# Fitting a nanobody to NAD(P)H-quinone oxidoreductase subunit O

Our target is subunit O of NAD(P)H-quinone oxidoreductase from Prochlorococcus marinus. The site combines strands bearing aromatic side chains, a hydrophobic patch and acidic loops.

Target sequence: MTDSIPKKPFKKGSLVFVDRENYIKSIEALASDDDLPNYVFEGPGEILSVKDEYAQVRWRRPVPDVWLKLDQLKEYTQ

Starting nanobody: EVQLLESGGGEVQPGGSLRLSCAASGFTFSKYFMSWYRQAPGKQREWVSTIMSSNAAEYAESVKGRFTISRDNAKNTLYLQMSSLRAEDTAVYYCAKAKRGSLVAIDDEDEYAYWGQGTLVTVKP

Here is the predicted structure of the unmutated complex.
């Protein structure tokens, strides 16, 4: 067991993006009626709120805020 | 084929309660956000509530504290428990299924491609 925990929990203010590989393989992608815009995979998105396994995310674009599952996100590093 | 069928509407006195149901079929119910919308006569359809999971829900300010959205994934059924009903709650209530299983702007009508026929709730003056 390592002494370090590299994973940082997501919280309000965290910068994130949707991991394309995780999303494409997910049941949510298979169930979707349309394709996601490319900017969600590029990021960054800012977490505005977290509720259970979901987060509300705001993108740096003039688009509506969205709710999505935390397990589809990775930390955005500049 | 996606099908959504609302029920449970009716007439009620101010301060009363009703429970709406929406029977869903034709998709993997548990994987989608589900919403209630309503439309009063002469008004635009407005968002009421969205459920993302059994433990994660959001509400319009006008209904917060009075309405509770819930889902039973084993029965493919969405519910809206309405309490402390007021005359302004009179509307046709619609069940709606989001276009995606994730990344949904929950109060944006354009995110929903499938809608039920609606159930009428009348709160008497």
């Amino acid at each position: 067991m390592t002494d370090s925990i590299p994973k940082k929990p997501f919280k309000k203010g965290s910068l994130v993006f949707v991991d394309r590989e995780n999303y494409i393989k997910s049941i949510e992608a298979l169930a979707s009626d349309d394709d996601l815009p490319n900017y969600v995979f590029e990021g960054p998105g800012e977490i505005l709120s977290v509720k259970d396994e979901y987060a509300q995310v705001r993108w740096r674009r003039p688009v509506p805020d969205v709710w999505l599952k935390l397990d589809q996100l990775k930390e955005y590093t500049q | 084929e996606v099908q959504l069928l609302e029920s449970g509407g009716g007439e009620v006195q101010p301060g009363g309660s009703l429970r709406l149901s929406c029977a869903a079929s034709g998709f993997t119910f548990s994987k989608y956000f589900m919403s209630w919308y309503r439309q009063a006569p002469g008004k635009q359809r407005e968002w009421v509530s969205t459920i993302m999971s059994s433990n994660a829900a959001e509400y319009a300010e006008s209904v917060k504290g009075r309405f509770t959205i819930s889902r039973d994934n084993a029965k493919n059924t969405l519910y809206l428990q309405m309490s402390s009903l007021r005359a302004e709650d009179t509307a046709v209530y619609y069940c709606a299924k989001a276009k995606r299983g994730s990344l949904v702007a929950i109060d944006d009508e354009d995110e929903y491609a499938y809608w039920g026929q609606g159930t009428l709730v009348t709160v008497k003056p």

Every structure and binding outcome here is predicted, not measured. Numbering is sequential along each chain, with no antibody scheme, and residues belong to the binder unless marked as the target's. Each design builds on the current lead, initially the starting nanobody.

## Phe33 to Tyr, Ser53 to Arg, Val104 to Leu

Q: If I introduce these mutations, does predicted binding go down?

A: Yes, it drops sharply. Phe33 originally rests against target Tyr54 and Trp67, and Ser53 hydrogen-bonds to target Asp52. Larger residues may crowd this surface, but no reliable pose emerges to confirm that.

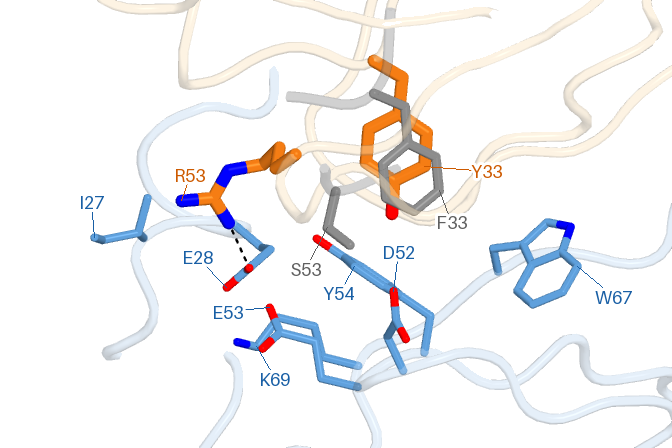
Ser53 to Arg and Phe33 to Tyr (old gray, new orange), with target Asp52, Tyr54 and Trp67 in blue. These views use one predicted model apiece and draw its polar contacts as dashes; the discussion ignores those that don't recur across predictions.

## Met52 to Leu, Ser53 to Thr, Asn55 to Gly

Q: Do these mutations strengthen modelled binding?

A: No, it weakens. Met52 starts against target Tyr54 and Trp67, but this design cannot be placed confidently, so the loss goes unexplained.

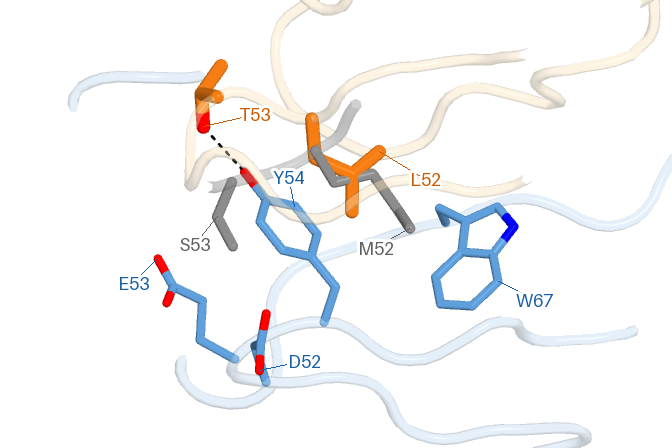
Met52 to Leu and Ser53 to Thr, near target Asp52, Tyr54 and Trp67.

## Phe33 to Met, Val104 to Leu, Ile106 to Trp

Q: Is this design predicted to be stronger or weaker than the current lead?

A: Much weaker. All three original residues contact target Trp67. Reshaping them may spoil the fit around its ring, though the new pose is uncertain.

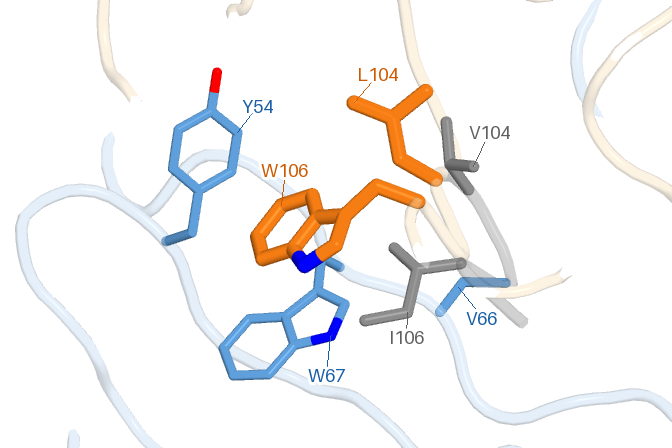
Val104 to Leu and Ile106 to Trp, around target Trp67.

## Lys31 to Ile, Met52 to Leu, Ser102 to Thr, Val104 to Ile

Q: Would these be a step backward?

A: Probably, the prediction says. Thr102 keeps the hydrogen bond to target Gln72, but position 52 loses its backbone bond to target Tyr54, and Tyr32 stops packing against target Ala31.

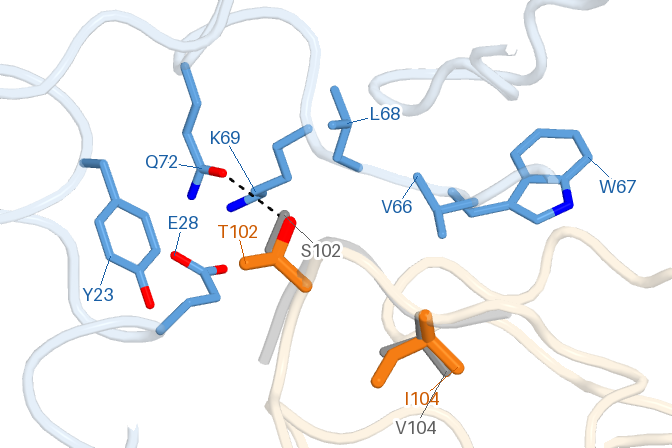
Ser102 to Thr and Val104 to Ile, near target Trp67 and Gln72.

## Met52 to Leu, Glu58 to Asp, Ser102 to Ala

Q: So if I make these mutations, does computed binding fall?

A: Yes, steeply. No trustworthy pose results. The shorter Asp58 might miss the salt bridge to target Lys51, and Ala102 lacks a hydroxyl for target Gln72.

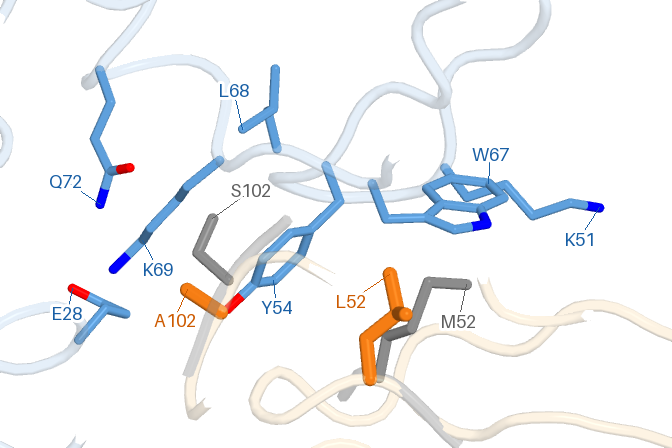
Ser102 to Ala and Met52 to Leu, with target Tyr54, Trp67 and Gln72.

## Ser53 to Thr, Ser54 to Thr, Leu103 to Phe

Q: Does this trio strengthen predicted binding?

A: Yes, and it becomes the current lead. Like leucine, Phe103 in CDR3 sits among target Leu36, Val40, Val66 and Leu68, but it trades target Val18 and Tyr23 for Pro37. Its ring may fill this hydrophobic patch better. Thr53 also shifts its hydrogen bond from target Asp52 to Tyr54, and Thr54 reaches target Glu53, so no single mutation takes the credit.

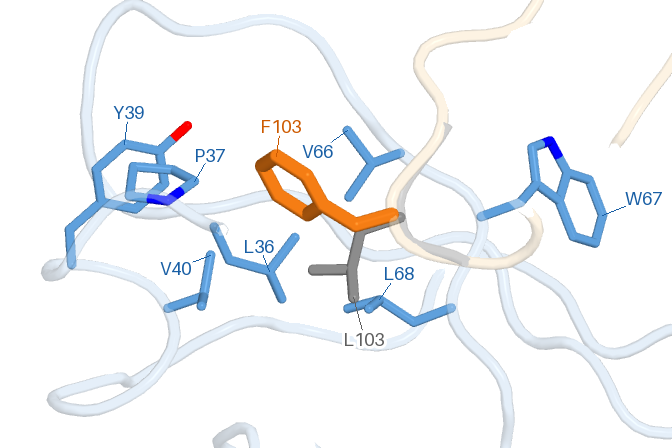
Leu103 to Phe, among target Leu36, Pro37, Val40 and Leu68.

## Glu58 to Val, Lys99 to Asn, Ile106 to Tyr

Q: Should we expect a stronger or weaker binder?

A: Far weaker. Valine cannot keep Glu58's salt bridge to target Lys51. Lys99's contact with target Asp33 and Ile106's with target Trp67 may also suffer, but the pose is unresolved.

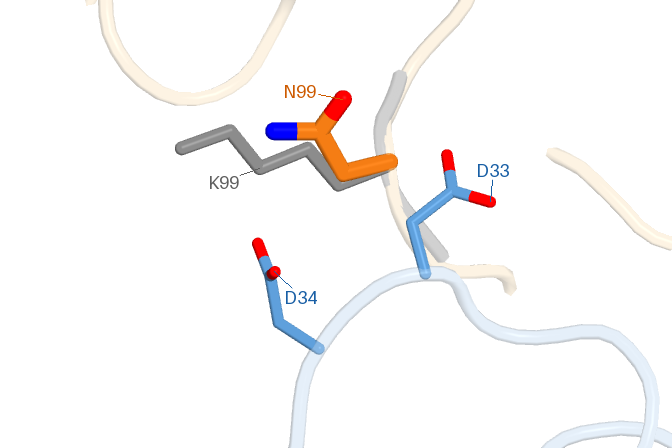
Lys99 to Asn, beside target Asp33 and Asp34.

## Lys31 to Asp, Thr53 to Ser, Ala57 to Thr, Phe103 to Leu

Q: Would this design be a step backward?

A: Yes, predicted binding worsens greatly. Leu103 gives up target Pro37 and Val66, Asp31 leaves target Ile27, and Lys97 and Lys99 lose their bonds to target Asp33. Any of these could contribute.

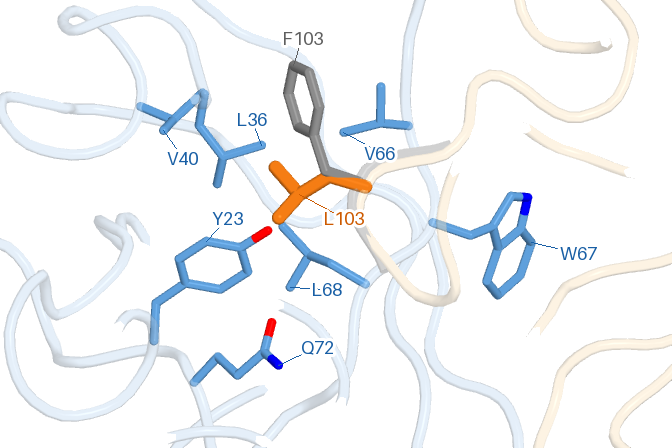
Phe103 to Leu, with target Tyr23, Leu36, Val40 and Leu68.

## Lys31 to Arg, Asn55 to Gly, Ala56 to Ser, Ala57 to Thr

Q: If I introduce these four, does modelled binding go down?

A: No, it goes up, and all four join the current lead. Where Ala56 only packed, Ser56 hydrogen-bonds to target Asp52, a plausible gain because hydroxyls suit carboxylates. Arg31 adds contact with target Ala31, Thr57 keeps the backbone bond to target Lys51, and Gly55 makes no lasting contact.

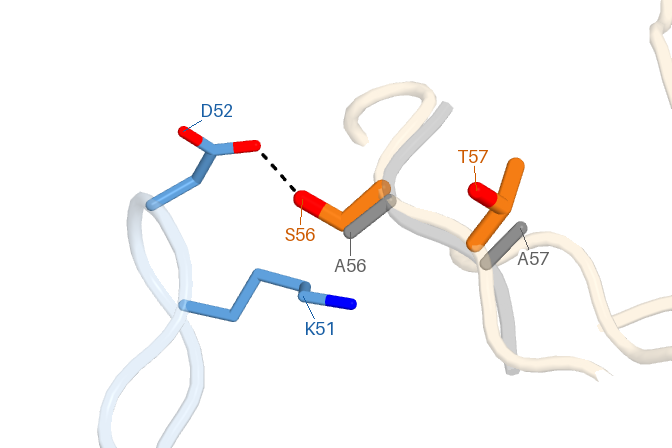
Ala56 to Ser and Ala57 to Thr, beside target Lys51 and Asp52.

## Gly55 to Asn, Ser56 to Ala, Gly101 to Leu

Q: Do these mutations strengthen computed binding?

A: No, it gets weaker. Leu101 reaches target Glu28 and Ala31 but loses glycine's backbone bond to target Tyr54. Ala56 drops the bond to target Asp52, and CDR1 loses contacts too. The added packing apparently cannot compensate.

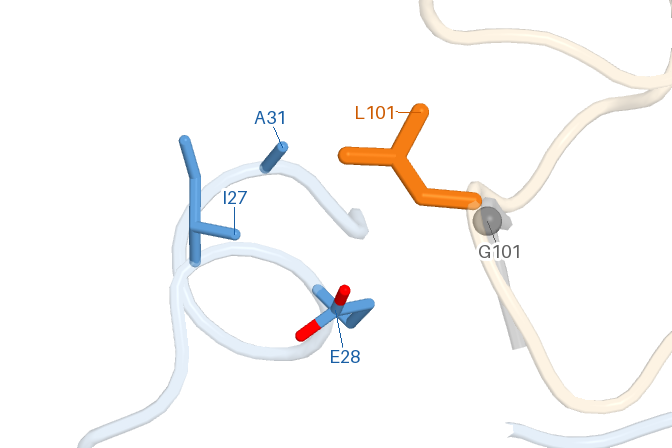
Gly101 to Leu, near target Ile27, Glu28 and Ala31.

## Met52 to Leu, Thr57 to Ala, Phe103 to Leu

Q: Is this design stronger or weaker than the current lead?

A: Much weaker, by prediction. Positions 52 and 57 keep their contacts, while Leu103 loses target Pro37, Val40 and Val66, suggesting an underfilled patch.

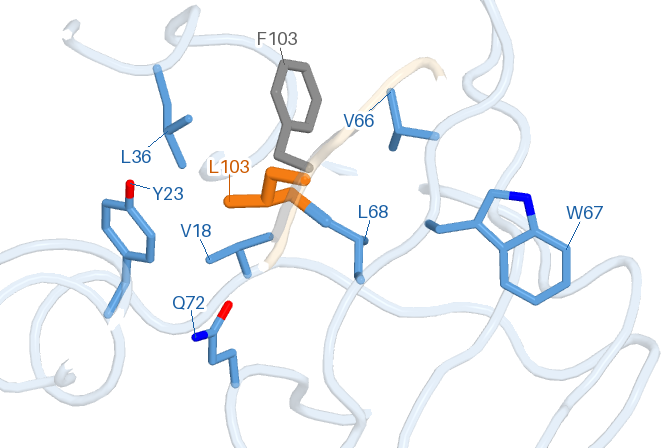
Phe103 to Leu, with target Tyr23, Leu36, Val66 and Leu68.

## Thr53 to Leu, Lys97 to Tyr, Lys99 to Gln

Q: Would these set the binder back?

A: Yes, modelled binding worsens sharply. Leu53 loses the hydrogen bond to target Tyr54. Tyr97 forfeits the salt bridge to target Asp33, although Gln99 hydrogen-bonds there. Removing two positive charges beside an acidic loop may hurt.

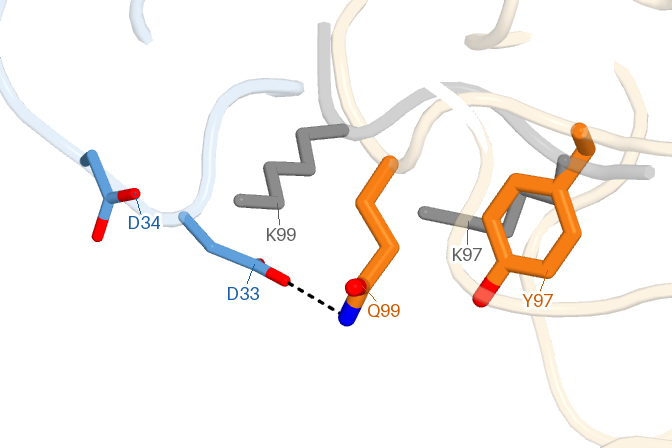
Lys99 to Gln and Lys97 to Tyr, by target Asp33 and Asp34.

## Met52 to Leu, Ala98 to Ser, Glu111 to Ser

Q: So if I bring these in, does predicted binding drop?

A: No, it rises, making this the current lead. The contacts explain little: Leu52 touches target Tyr54 and Trp67 as methionine does, and neither serine makes steady contact. Thr54 gains a bond to target Asp52, while Lys97 loses its salt bridge. Removing Glu111 might ease repulsion from the acidic site.

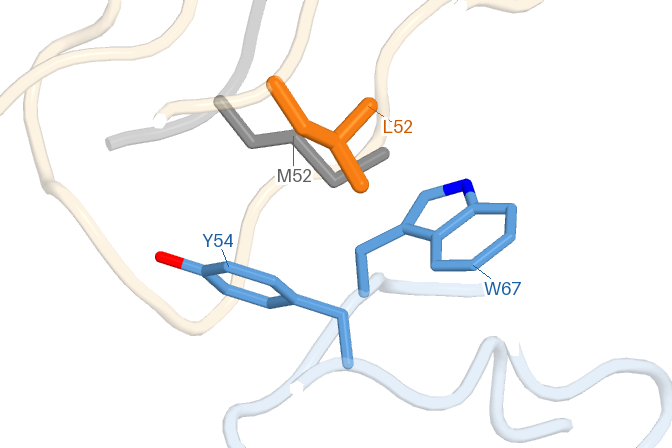
Met52 to Leu, beside target Tyr54 and Trp67.

## Leu52 to Met, Thr53 to Ser, Ser56 to Ala, Asp108 to Asn

Q: Does this combination strengthen computed binding?

A: No, it probably weakens it. Ser53 still bonds to target Tyr54 but no longer packs against it, and Ala56 bonds to target Asp52 only through backbone. Position 108 merely grazes target Pro64 either way.

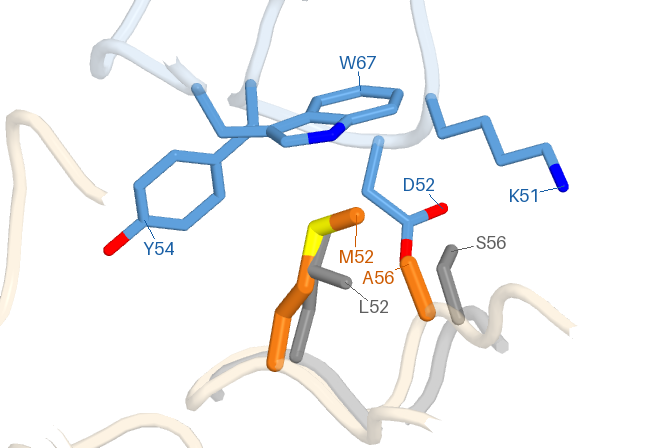
Leu52 to Met and Ser56 to Ala, with target Asp52, Tyr54 and Trp67.

## Thr54 to Asn, Gly101 to Lys, Phe103 to Leu

Q: Is the predicted binding stronger or weaker here?

A: Far weaker. Asn54 and Lys101 find new hydrogen bonds, but Leu103 loses target Pro37 and Val40, and Ser56 its bond to target Asp52. Those losses seem to dominate.

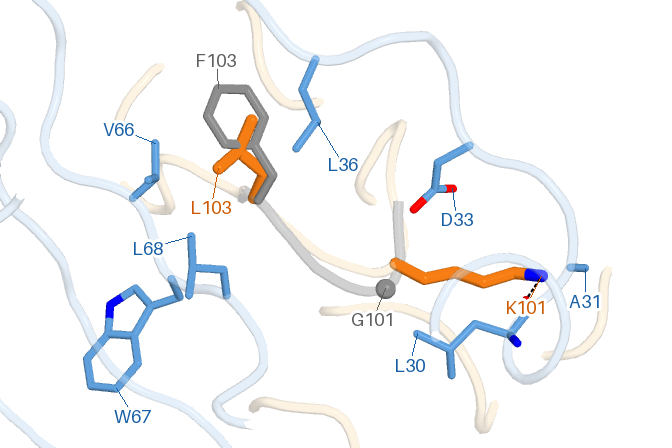
Phe103 to Leu and Gly101 to Lys, near target Leu30, Leu36 and Leu68.

## Leu52 to Met, Ser56 to Ala, Gly101 to Leu, Asp110 to Ser

Q: Would this be a step backward?

A: Probably, in the prediction. Leu101 keeps the backbone bond to target Tyr54 and adds packing around target Glu28. However, Ala56 loses the bond to target Asp52, and Ser102 the one to target Gln72, which may cost more.

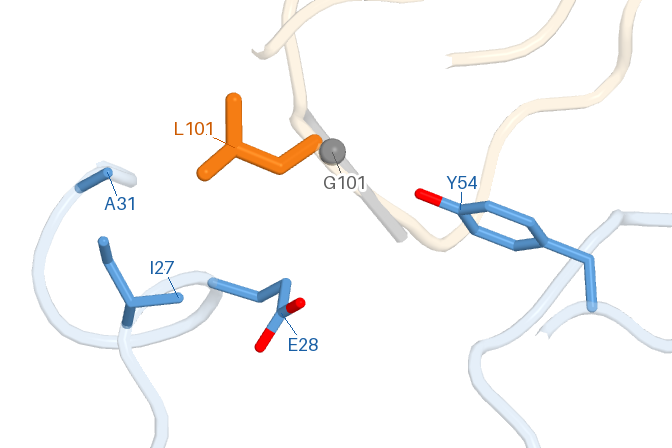
Gly101 to Leu, with target Ile27, Glu28, Ala31 and Tyr54.

## What this target wants

The best design is the one completed by Met52 to Leu, Ala98 to Ser and Glu111 to Ser. It also carries Arg31, Thr53, Thr54, Gly55, Ser56, Thr57 and Phe103, and is predicted to bind far better than the start.

Final nanobody: EVQLLESGGGEVQPGGSLRLSCAASGFTFSRYFMSWYRQAPGKQREWVSTILTTGSTEYAESVKGRFTISRDNAKNTLYLQMSSLRAEDTAVYYCAKSKRGSFVAIDDEDSYAYWGQGTLVTVKP

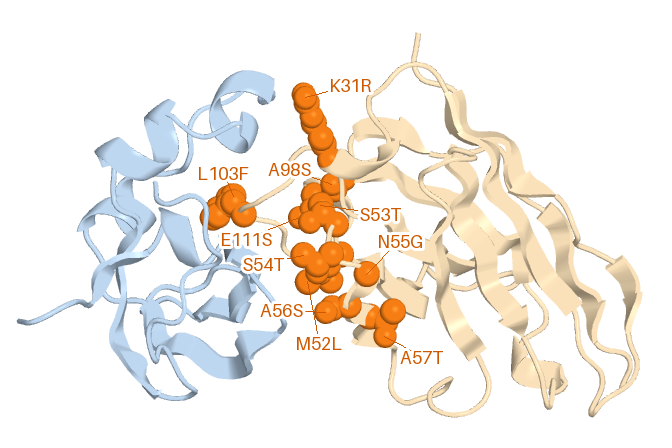
The final complex, target pale blue and binder pale orange, with mutated side chains as orange spheres.

Because the mutations come in groups, lessons about single positions are inferences. The predictions favor an aromatic Phe103 in the hydrophobic patch, with positions 103 and 104 pairing backbones with target Trp67. They favor hydrophobic Phe33, Leu52 and Ile106 around that tryptophan, though Leu52 also appears in losing designs. At the polar edges they favor small hydroxyl side chains: Thr53 for target Tyr54, Thr54 and Ser56 for target Asp52, and Ser102 for target Gln72. Glu58 supplies the opposite charge for target Lys51.

The predictions disfavor designs that return position 103 to leucine or 56 to alanine, enlarge Gly101, or replace Phe33, Glu58, Lys99, Val104 or Ile106.